Biochemist: The target is a peptidylprolyl isomerase, possibly one domain of it: MFRTSITRIARFNQLTPSISTIRPFSQTVARMTIPSLPGLQVEVTQEGSGVETKRGDTIDVHYTGTLTDGKKFDSSRDRNSPLTFTVGSGQVIKGWDEGLLGMKVGEKRILTIAPALGYGARGVGGVIPPNATLIFDTELVAIK
The binder is a nanobody, and it starts from this sequence: EVQLVESGGGLVQAGGSLRLSCVASGIIFTARITAWYRQPPGNERDWVATISGDDTRYADSVKGRFTVSRDNAKNTLYLQMNSLEPEDTATYYCWDAFQEIWGQGTLVTVSS

Co-folded model of the target and the binder:
């Protein structure tokens, strides 16, 4: 006997949630916490694998930095030498210290960093104007 | 802990030369953006020169007279200042972009 009655009518809005849908996933979980701060946008453009970076890790990062008009101001790729630093510890601008957490080797991210998390009103003489928003194309090369 | 220490300042006659040094500890300069700034007495801190990798850039007021360079073996940044003028009188500071830190400064006084 189909019941239909109520069940059906409530029908579809039902829940079926397929919710259940999700299961044993895979995994997925995969996605860990992407850093979120006022003035920081993080876009993952390539997945990596393995463990995620955490505060205090020493990491090797390749990067290309551009201004919002597309002008490149620095790149470790031009020097064929990644930058090595301890993340989350104040060794780099705030946008990097937060934006490169939760990152896996081989992962790539675009970081869009407001001036307050970058170089503020000072900028970098001859290279980055005052109050510039910074865009970094980053790749995690290694966790040491 | 990261530390930048400037040295080499002093009194020099106009037209003279001086070489400033900035020694880093706690970081390696090799591939970093680093810069020299100066603060004339009673004025704001002005940009002087920036080095990133092999690229160098200079403020118009010092172009052709000042040269920034780096000695990787000594982890030291240099500013060679030639043809000094009284308006070059200032405290000179080393600055690292990635650490956002300053050194303590070294005073240069150019007498006429």
Where does it sit on the target?

Structural biologist: On a mostly nonpolar patch with charges around it. The target supplies F73, L83, V92, I93, Y119, V124, V127 and I128, along with the charged D74, R79 and R122. Its glycine-rich loop at G125 and G126 exposes backbone, which the binder's Y37, W47 and T50 hydrogen-bond through their side chains. Numbering runs straight along each chain. Both the structures and the verdicts on binding come from computation, not from experiments.

Biochemist: Take a mutant with four swaps: I to F at position 33 in CDR1, S to V at 52 and R to Y at 57 in CDR2, and F to I at 98 in CDR3. Does it make the binder less effective?

Structural biologist: No, it is predicted to be far more effective, and it becomes the baseline. I33 only grazed the target's D74 and V124, whereas F33 lies against F73, Y119, V124, V127 and I128. V52 gives up S52's hydrogen bond to D74. Y57 trades R57's hydrogen bond to the G126 backbone for contact with G126 and V127. I98 keeps V92 and adds I93 and Y119. More nonpolar contact probably helps, but the four swaps can't be ranked.

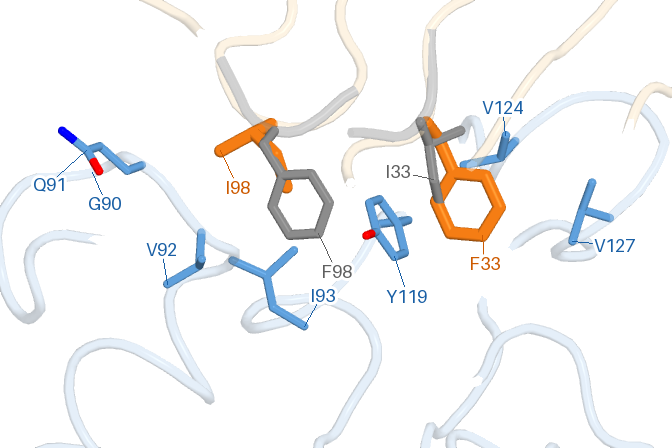
Close-up of F98I and I33F, with old side chains gray, new ones orange and target residues G90, Q91, V92, I93, Y119, V124 and V127 blue; the old binder is laid onto the new pose. Here and below, any dashes link polar atoms that lie close in one sampled model; the text follows the consensus of the predictions, so the two can differ.

Biochemist: On that baseline, does F to V at position 33, T to Y at 50, V to K at 52 and Y to W at 57 tighten or loosen the modelled complex?

Structural biologist: It loosens it badly, by prediction, so the baseline stays. F33 was filling the nonpolar patch, T50 was hydrogen-bonding the G125 backbone, V52 was only brushing D74, and Y57 was covering G126 and V127. The model finds no reliable placement for the mutant, so its new contacts can't be read. Valine's smaller bulk at 33 may contribute, though nothing here separates it from the other three.

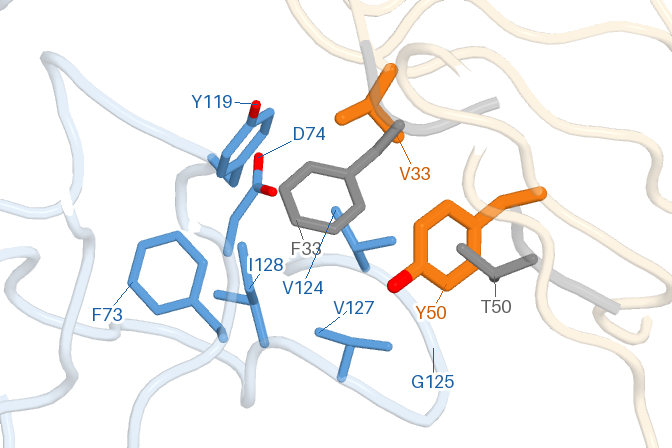
Close-up of F33V and T50Y with target residues F73, D74, Y119, V124, G125, V127 and I128.

Biochemist: I'm deciding whether to order the next mutant: I to F at position 28 and F to P at 29, both in CDR1, plus G to D at 53 in CDR2. Better or worse than the baseline?

Structural biologist: Better; binding is predicted to improve clearly, and this is the new baseline. F28 now rests on the target's T84, where I28 had no steady contact. Residue 29 touches nothing steadily before or after. G53 only skimmed R79, while D53 forms a salt bridge with it, despite sitting near the like-charged D74. Opposite charges attract, so D53 is a plausible contributor, but F28 and P29 arrived with it.

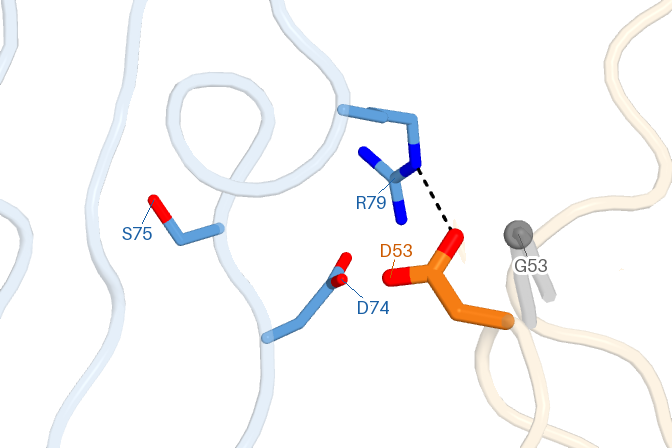
Close-up of G53D with target residues D74, S75 and R79.

Biochemist: Is it correct to say that a mutant with T to L at position 30, R to K at 32, A to G at 97 and I to L at 98 outperforms the baseline?

Structural biologist: Incorrect; it is predicted to fall far short, and the baseline holds. L30 loses a faint touch on L83. K32 stays against R79, positive beside positive, as R32 was. G97 keeps its backbone hydrogen bond to Y119 but loses A97's contact with Y119 and V124. L98 actually gains neighbours, reaching Y63, W96 and F136 as well as L83, and its backbone bonds to that of I93. Those gains don't explain the drop; glycine's missing side chain might be part of it.

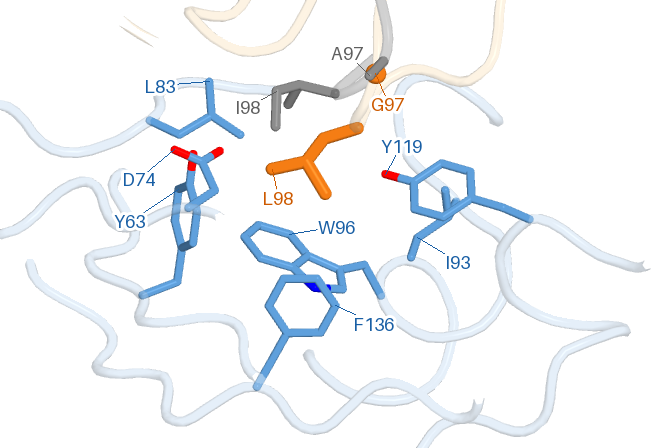
Close-up of I98L and A97G with target residues Y63, D74, L83, I93, W96, Y119 and F136.

Biochemist: Now a single swap, V to I at position 52 in CDR2. Beneficial, detrimental or neutral?

Structural biologist: Neutral, by prediction, so the baseline is kept. V52 lies against the target's D74 and V127, and I52 does the same. Both side chains are nonpolar and branched, which probably makes them interchangeable here.

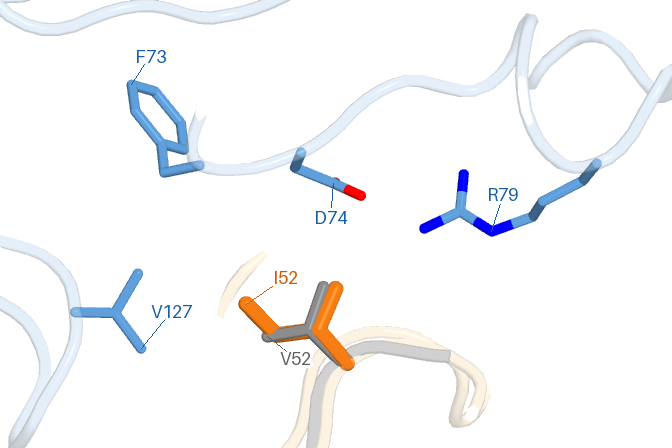
Close-up of V52I with target residues F73, D74, R79 and V127.

Biochemist: And I to P at position 98 in CDR3, alone: does it make the binder less effective?

Structural biologist: Yes, it is predicted to be less effective, and the baseline stands. I98 and P98 both sit against the target's L83, so the contacts don't explain the loss. Proline's rigid ring restricts the backbone, which may suit this loop poorly.

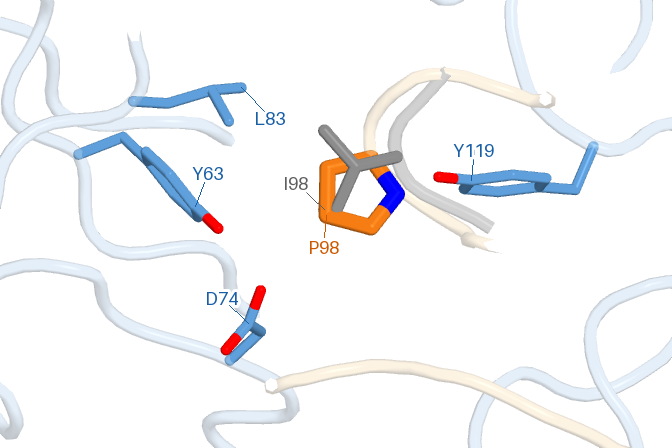
Close-up of I98P with target residues Y63, D74, L83 and Y119.

Biochemist: Does T to S at position 30, R to D at 32, F to I at 33 and D to E at 53 tighten or loosen the complex?

Structural biologist: It is predicted to loosen it severely, leaving the baseline in place. The whole pose shifts. S30 still makes only faint contact. D32 loses R32's place beside R79. I33 touches Y119 and V124 but gives up F73, D74, V127 and I128. E53 stays against R79 without D53's salt bridge, even though the charge is the same. The smaller, non-aromatic side chain at 33 probably covers less of the patch, but the blame can't be divided among four swaps.

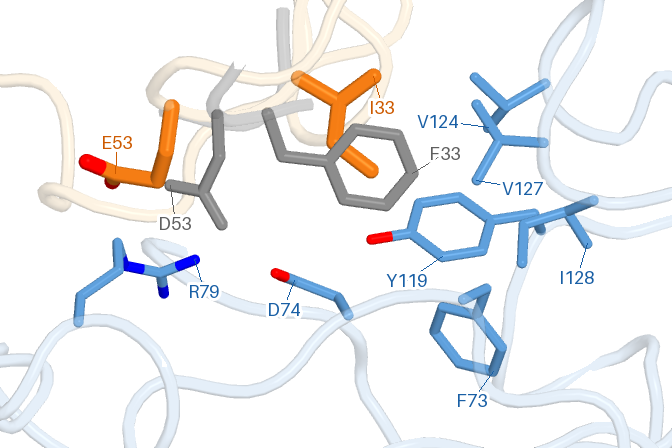
Close-up of F33I and D53E with target residues F73, D74, R79, Y119, V124, V127 and I128.

Biochemist: Would you order F to I at position 28, F to P at 33, D to S at 53 and Q to H at 99, all in one mutant? Better or worse?

Structural biologist: Worse; binding is predicted to drop, and the baseline remains. The pose shifts again. I28 loses T84, and P33 keeps only Y119 and V124. S53 hydrogen-bonds R79, but being uncharged it can't replace the salt bridge, a likely cost. H99 gains a hydrogen bond to the G90 backbone where Q99 made only light contacts. Elsewhere, R32 leaves R79 and T50 leaves V127. This doesn't tell us whether H99 itself helps or hurts.

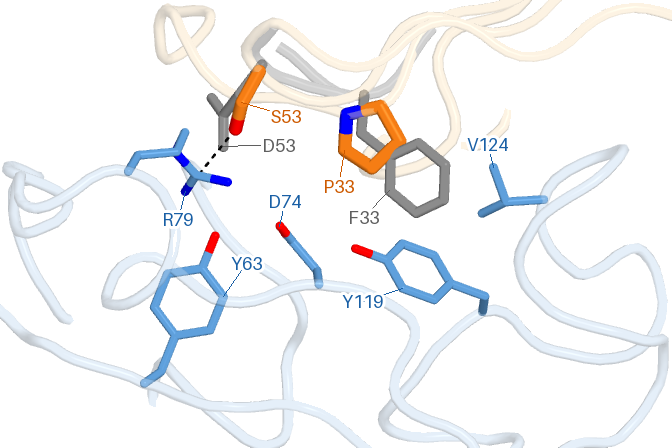
Close-up of F33P and D53S with target residues Y63, D74, R79, Y119 and V124, the old binder laid onto the new pose.

Biochemist: Is it correct that Y to F at position 57 in CDR2, on its own, outperforms the baseline?

Structural biologist: Incorrect; it is predicted to be on par, so the baseline doesn't change. Either ring covers the target's G126 and V127. The swap removes only a hydroxyl, so the aromatic ring probably matters more here than the polar group.

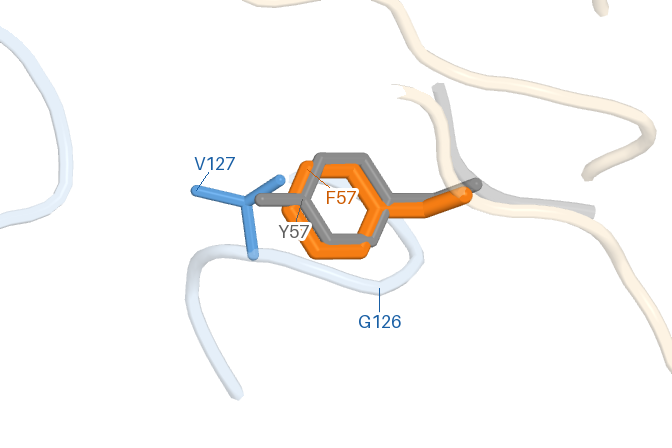
Close-up of Y57F with target residues G126 and V127.

Biochemist: Label this one: T to M at position 34, D to G at 55, Y to I at 57 and E to Q at 100.

Structural biologist: Detrimental, and strongly so in the prediction; the baseline stays. Positions 34 and 55 have no steady target contact before or after. I57 keeps G126 but loses V127, perhaps because it lacks the flat ring that Y and F share. Q100 touches I93 and Y119 just as E100 did, though without the negative charge. The contacts account for only part of so large a fall.

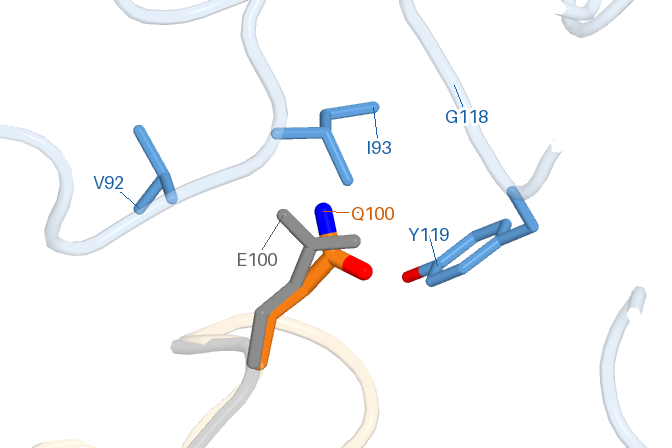
Close-up of E100Q with target residues V92, I93, G118 and Y119.

Biochemist: Does R to Q at position 32, F to Y at 33 and T to M at 50 render the binder less effective?

Structural biologist: Yes, far less effective by prediction, and the baseline is unchanged. R32 was beside R79, F33 was in the nonpolar patch, and T50 was hydrogen-bonding the G125 backbone while touching V127. The mutant has no dependable modelled pose, so its contacts are unknown. Methionine can't supply threonine's hydroxyl, a plausible part of the loss, but the swaps aren't separated.

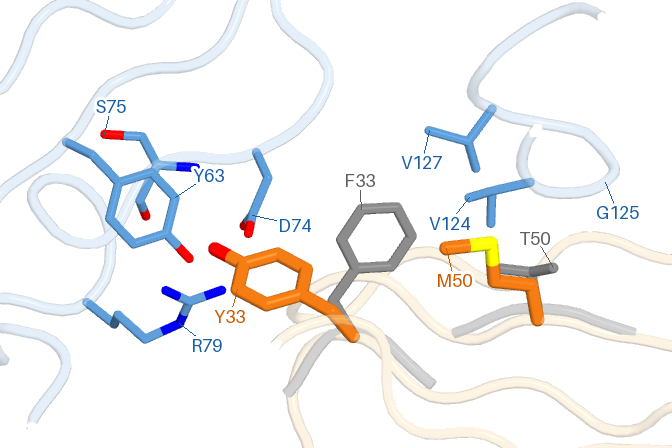
Close-up of F33Y and T50M with target residues Y63, D74, S75, R79, V124, G125 and V127, the mutant laid onto the earlier design's pose.

Biochemist: Does T to M at position 30, R to Y at 32 and A to W at 97 tighten or loosen the complex?

Structural biologist: It loosens it greatly, by prediction, so the baseline holds. M30 loses the faint touch on L83, and Y32 still lies against R79. W97 reaches Y63, Y119 and F136, hydrogen-bonds D74 and keeps the backbone bond to Y119, though it loses V124. On contacts alone, that looks richer, so they don't explain the result. Tryptophan may simply be too bulky where alanine fits.

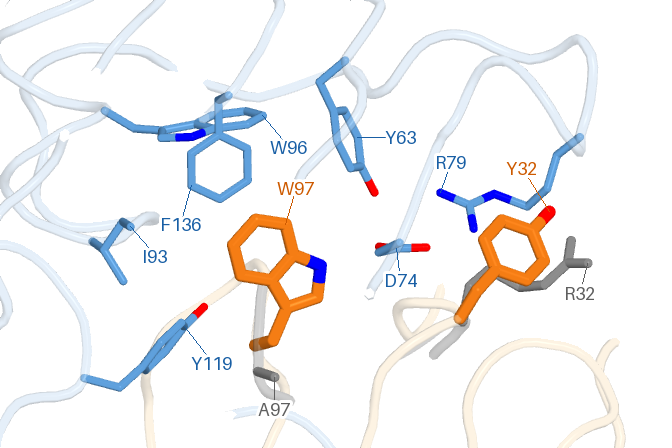
Close-up of A97W and R32Y with target residues Y63, D74, R79, I93, W96, Y119 and F136.

Biochemist: What about ordering Q to H at position 99 in CDR3, this time alone? Better or worse?

Structural biologist: Better; binding is predicted to improve, and this mutant becomes the baseline. Q99 made only light contacts with T84, F85, Q91 and V92. H99 hydrogen-bonds the Q91 backbone, which likely accounts for the gain. With nothing else changed, the credit belongs to this swap.

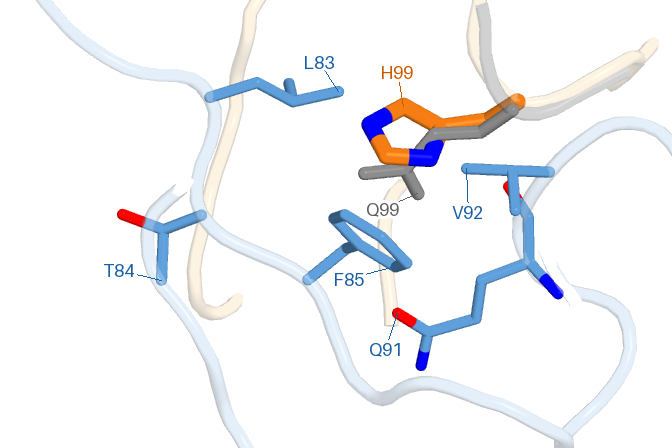
Close-up of Q99H with target residues L83, T84, F85, Q91 and V92.

Biochemist: Is it correct that F to Y at position 28 in CDR1 outperforms this new baseline?

Structural biologist: Incorrect; performance is predicted to be about equal, and the baseline stays. Both rings rest on the target's T58 and T84, so the added hydroxyl seems to bring no advantage.

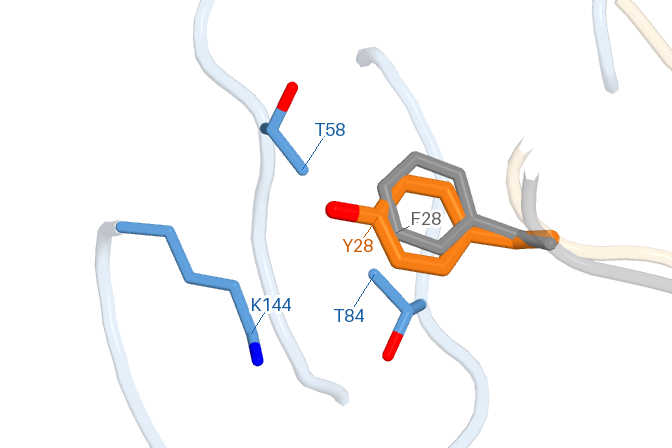
Close-up of F28Y with target residues T58, T84 and K144.

Biochemist: Choose a label for F to L at position 33, T to G at 50 and H to Y at 99 together.

Structural biologist: Detrimental, by a wide margin in the prediction, so the baseline is retained. F33 was touching D74, V124, V127 and I128, T50 was bonding the G125 backbone, and H99 was bonding the Q91 backbone. The model can't place the mutant reliably. Glycine has no side chain to replace T50's contacts, which may contribute, but the three swaps can't be told apart.

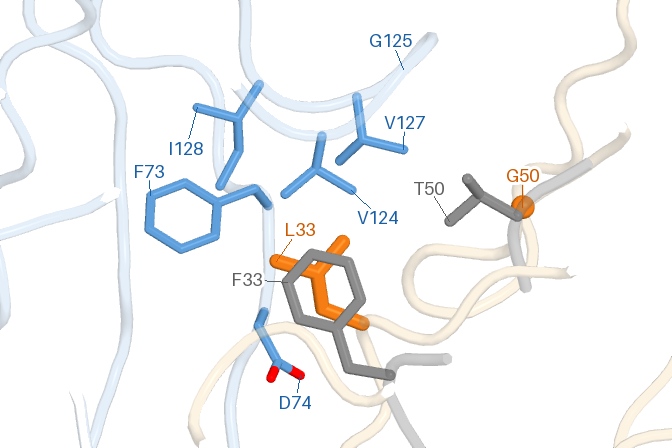
Close-up of F33L and T50G with target residues F73, D74, V124, G125, V127 and I128.

Biochemist: Which design comes out on top overall?

Structural biologist: The one completed by H99, predicted to be far better than the start: EVQLVESGGGLVQAGGSLRLSCVASGIFPTARFTAWYRQPPGNERDWVATIVDDDTYYADSVKGRFTVSRDNAKNTLYLQMNSLEPEDTATYYCWDAIHEIWGQGTLVTVSS

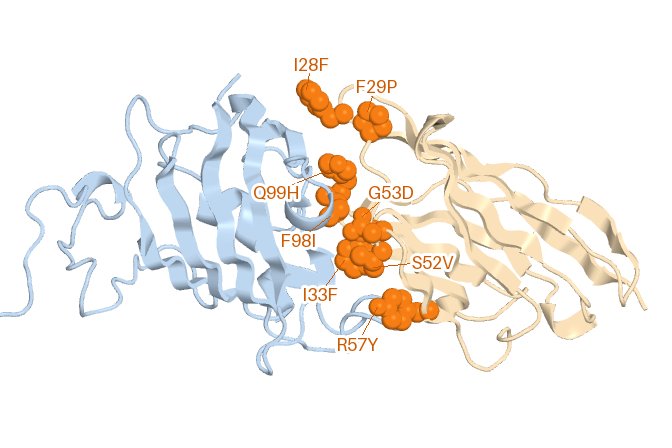
The whole final complex, with the target pale blue, the binder pale orange and the side chains that differ from the start shown as orange spheres.

Biochemist: So what does this target want from a binder?

Structural biologist: The predictions favor a large aromatic at 33 against the nonpolar patch. F sits in the best design, while V, I, P, L and Y appear only in losing combinations, so that preference is likely but not isolated. At 57, Y and F are equivalent, pointing to a ring over G126 and V127. At 28 the same two are equivalent over T58 and T84. Position 52 accepts V or I beside V127.

Biochemist: And the polar positions?

Structural biologist: They favor D at 53 to pair with R79; E and S did worse, but always alongside other swaps. H at 99, reaching the Q91 backbone, has the cleanest support. Keep T at 50 for the G125 backbone, with Y37 and W47 in the framework, which were never varied. In CDR3, keep I at 98, since P alone is predicted to hurt, and a small A at 97, since G and W both came with large losses. R32 sits awkwardly beside R79, yet K, D, Q and Y all appeared in losing mutants, so leave it until it is tested alone. Above all, avoid judging a swap by contact gains alone, because L98 and W97 gained contacts in mutants predicted to bind far worse.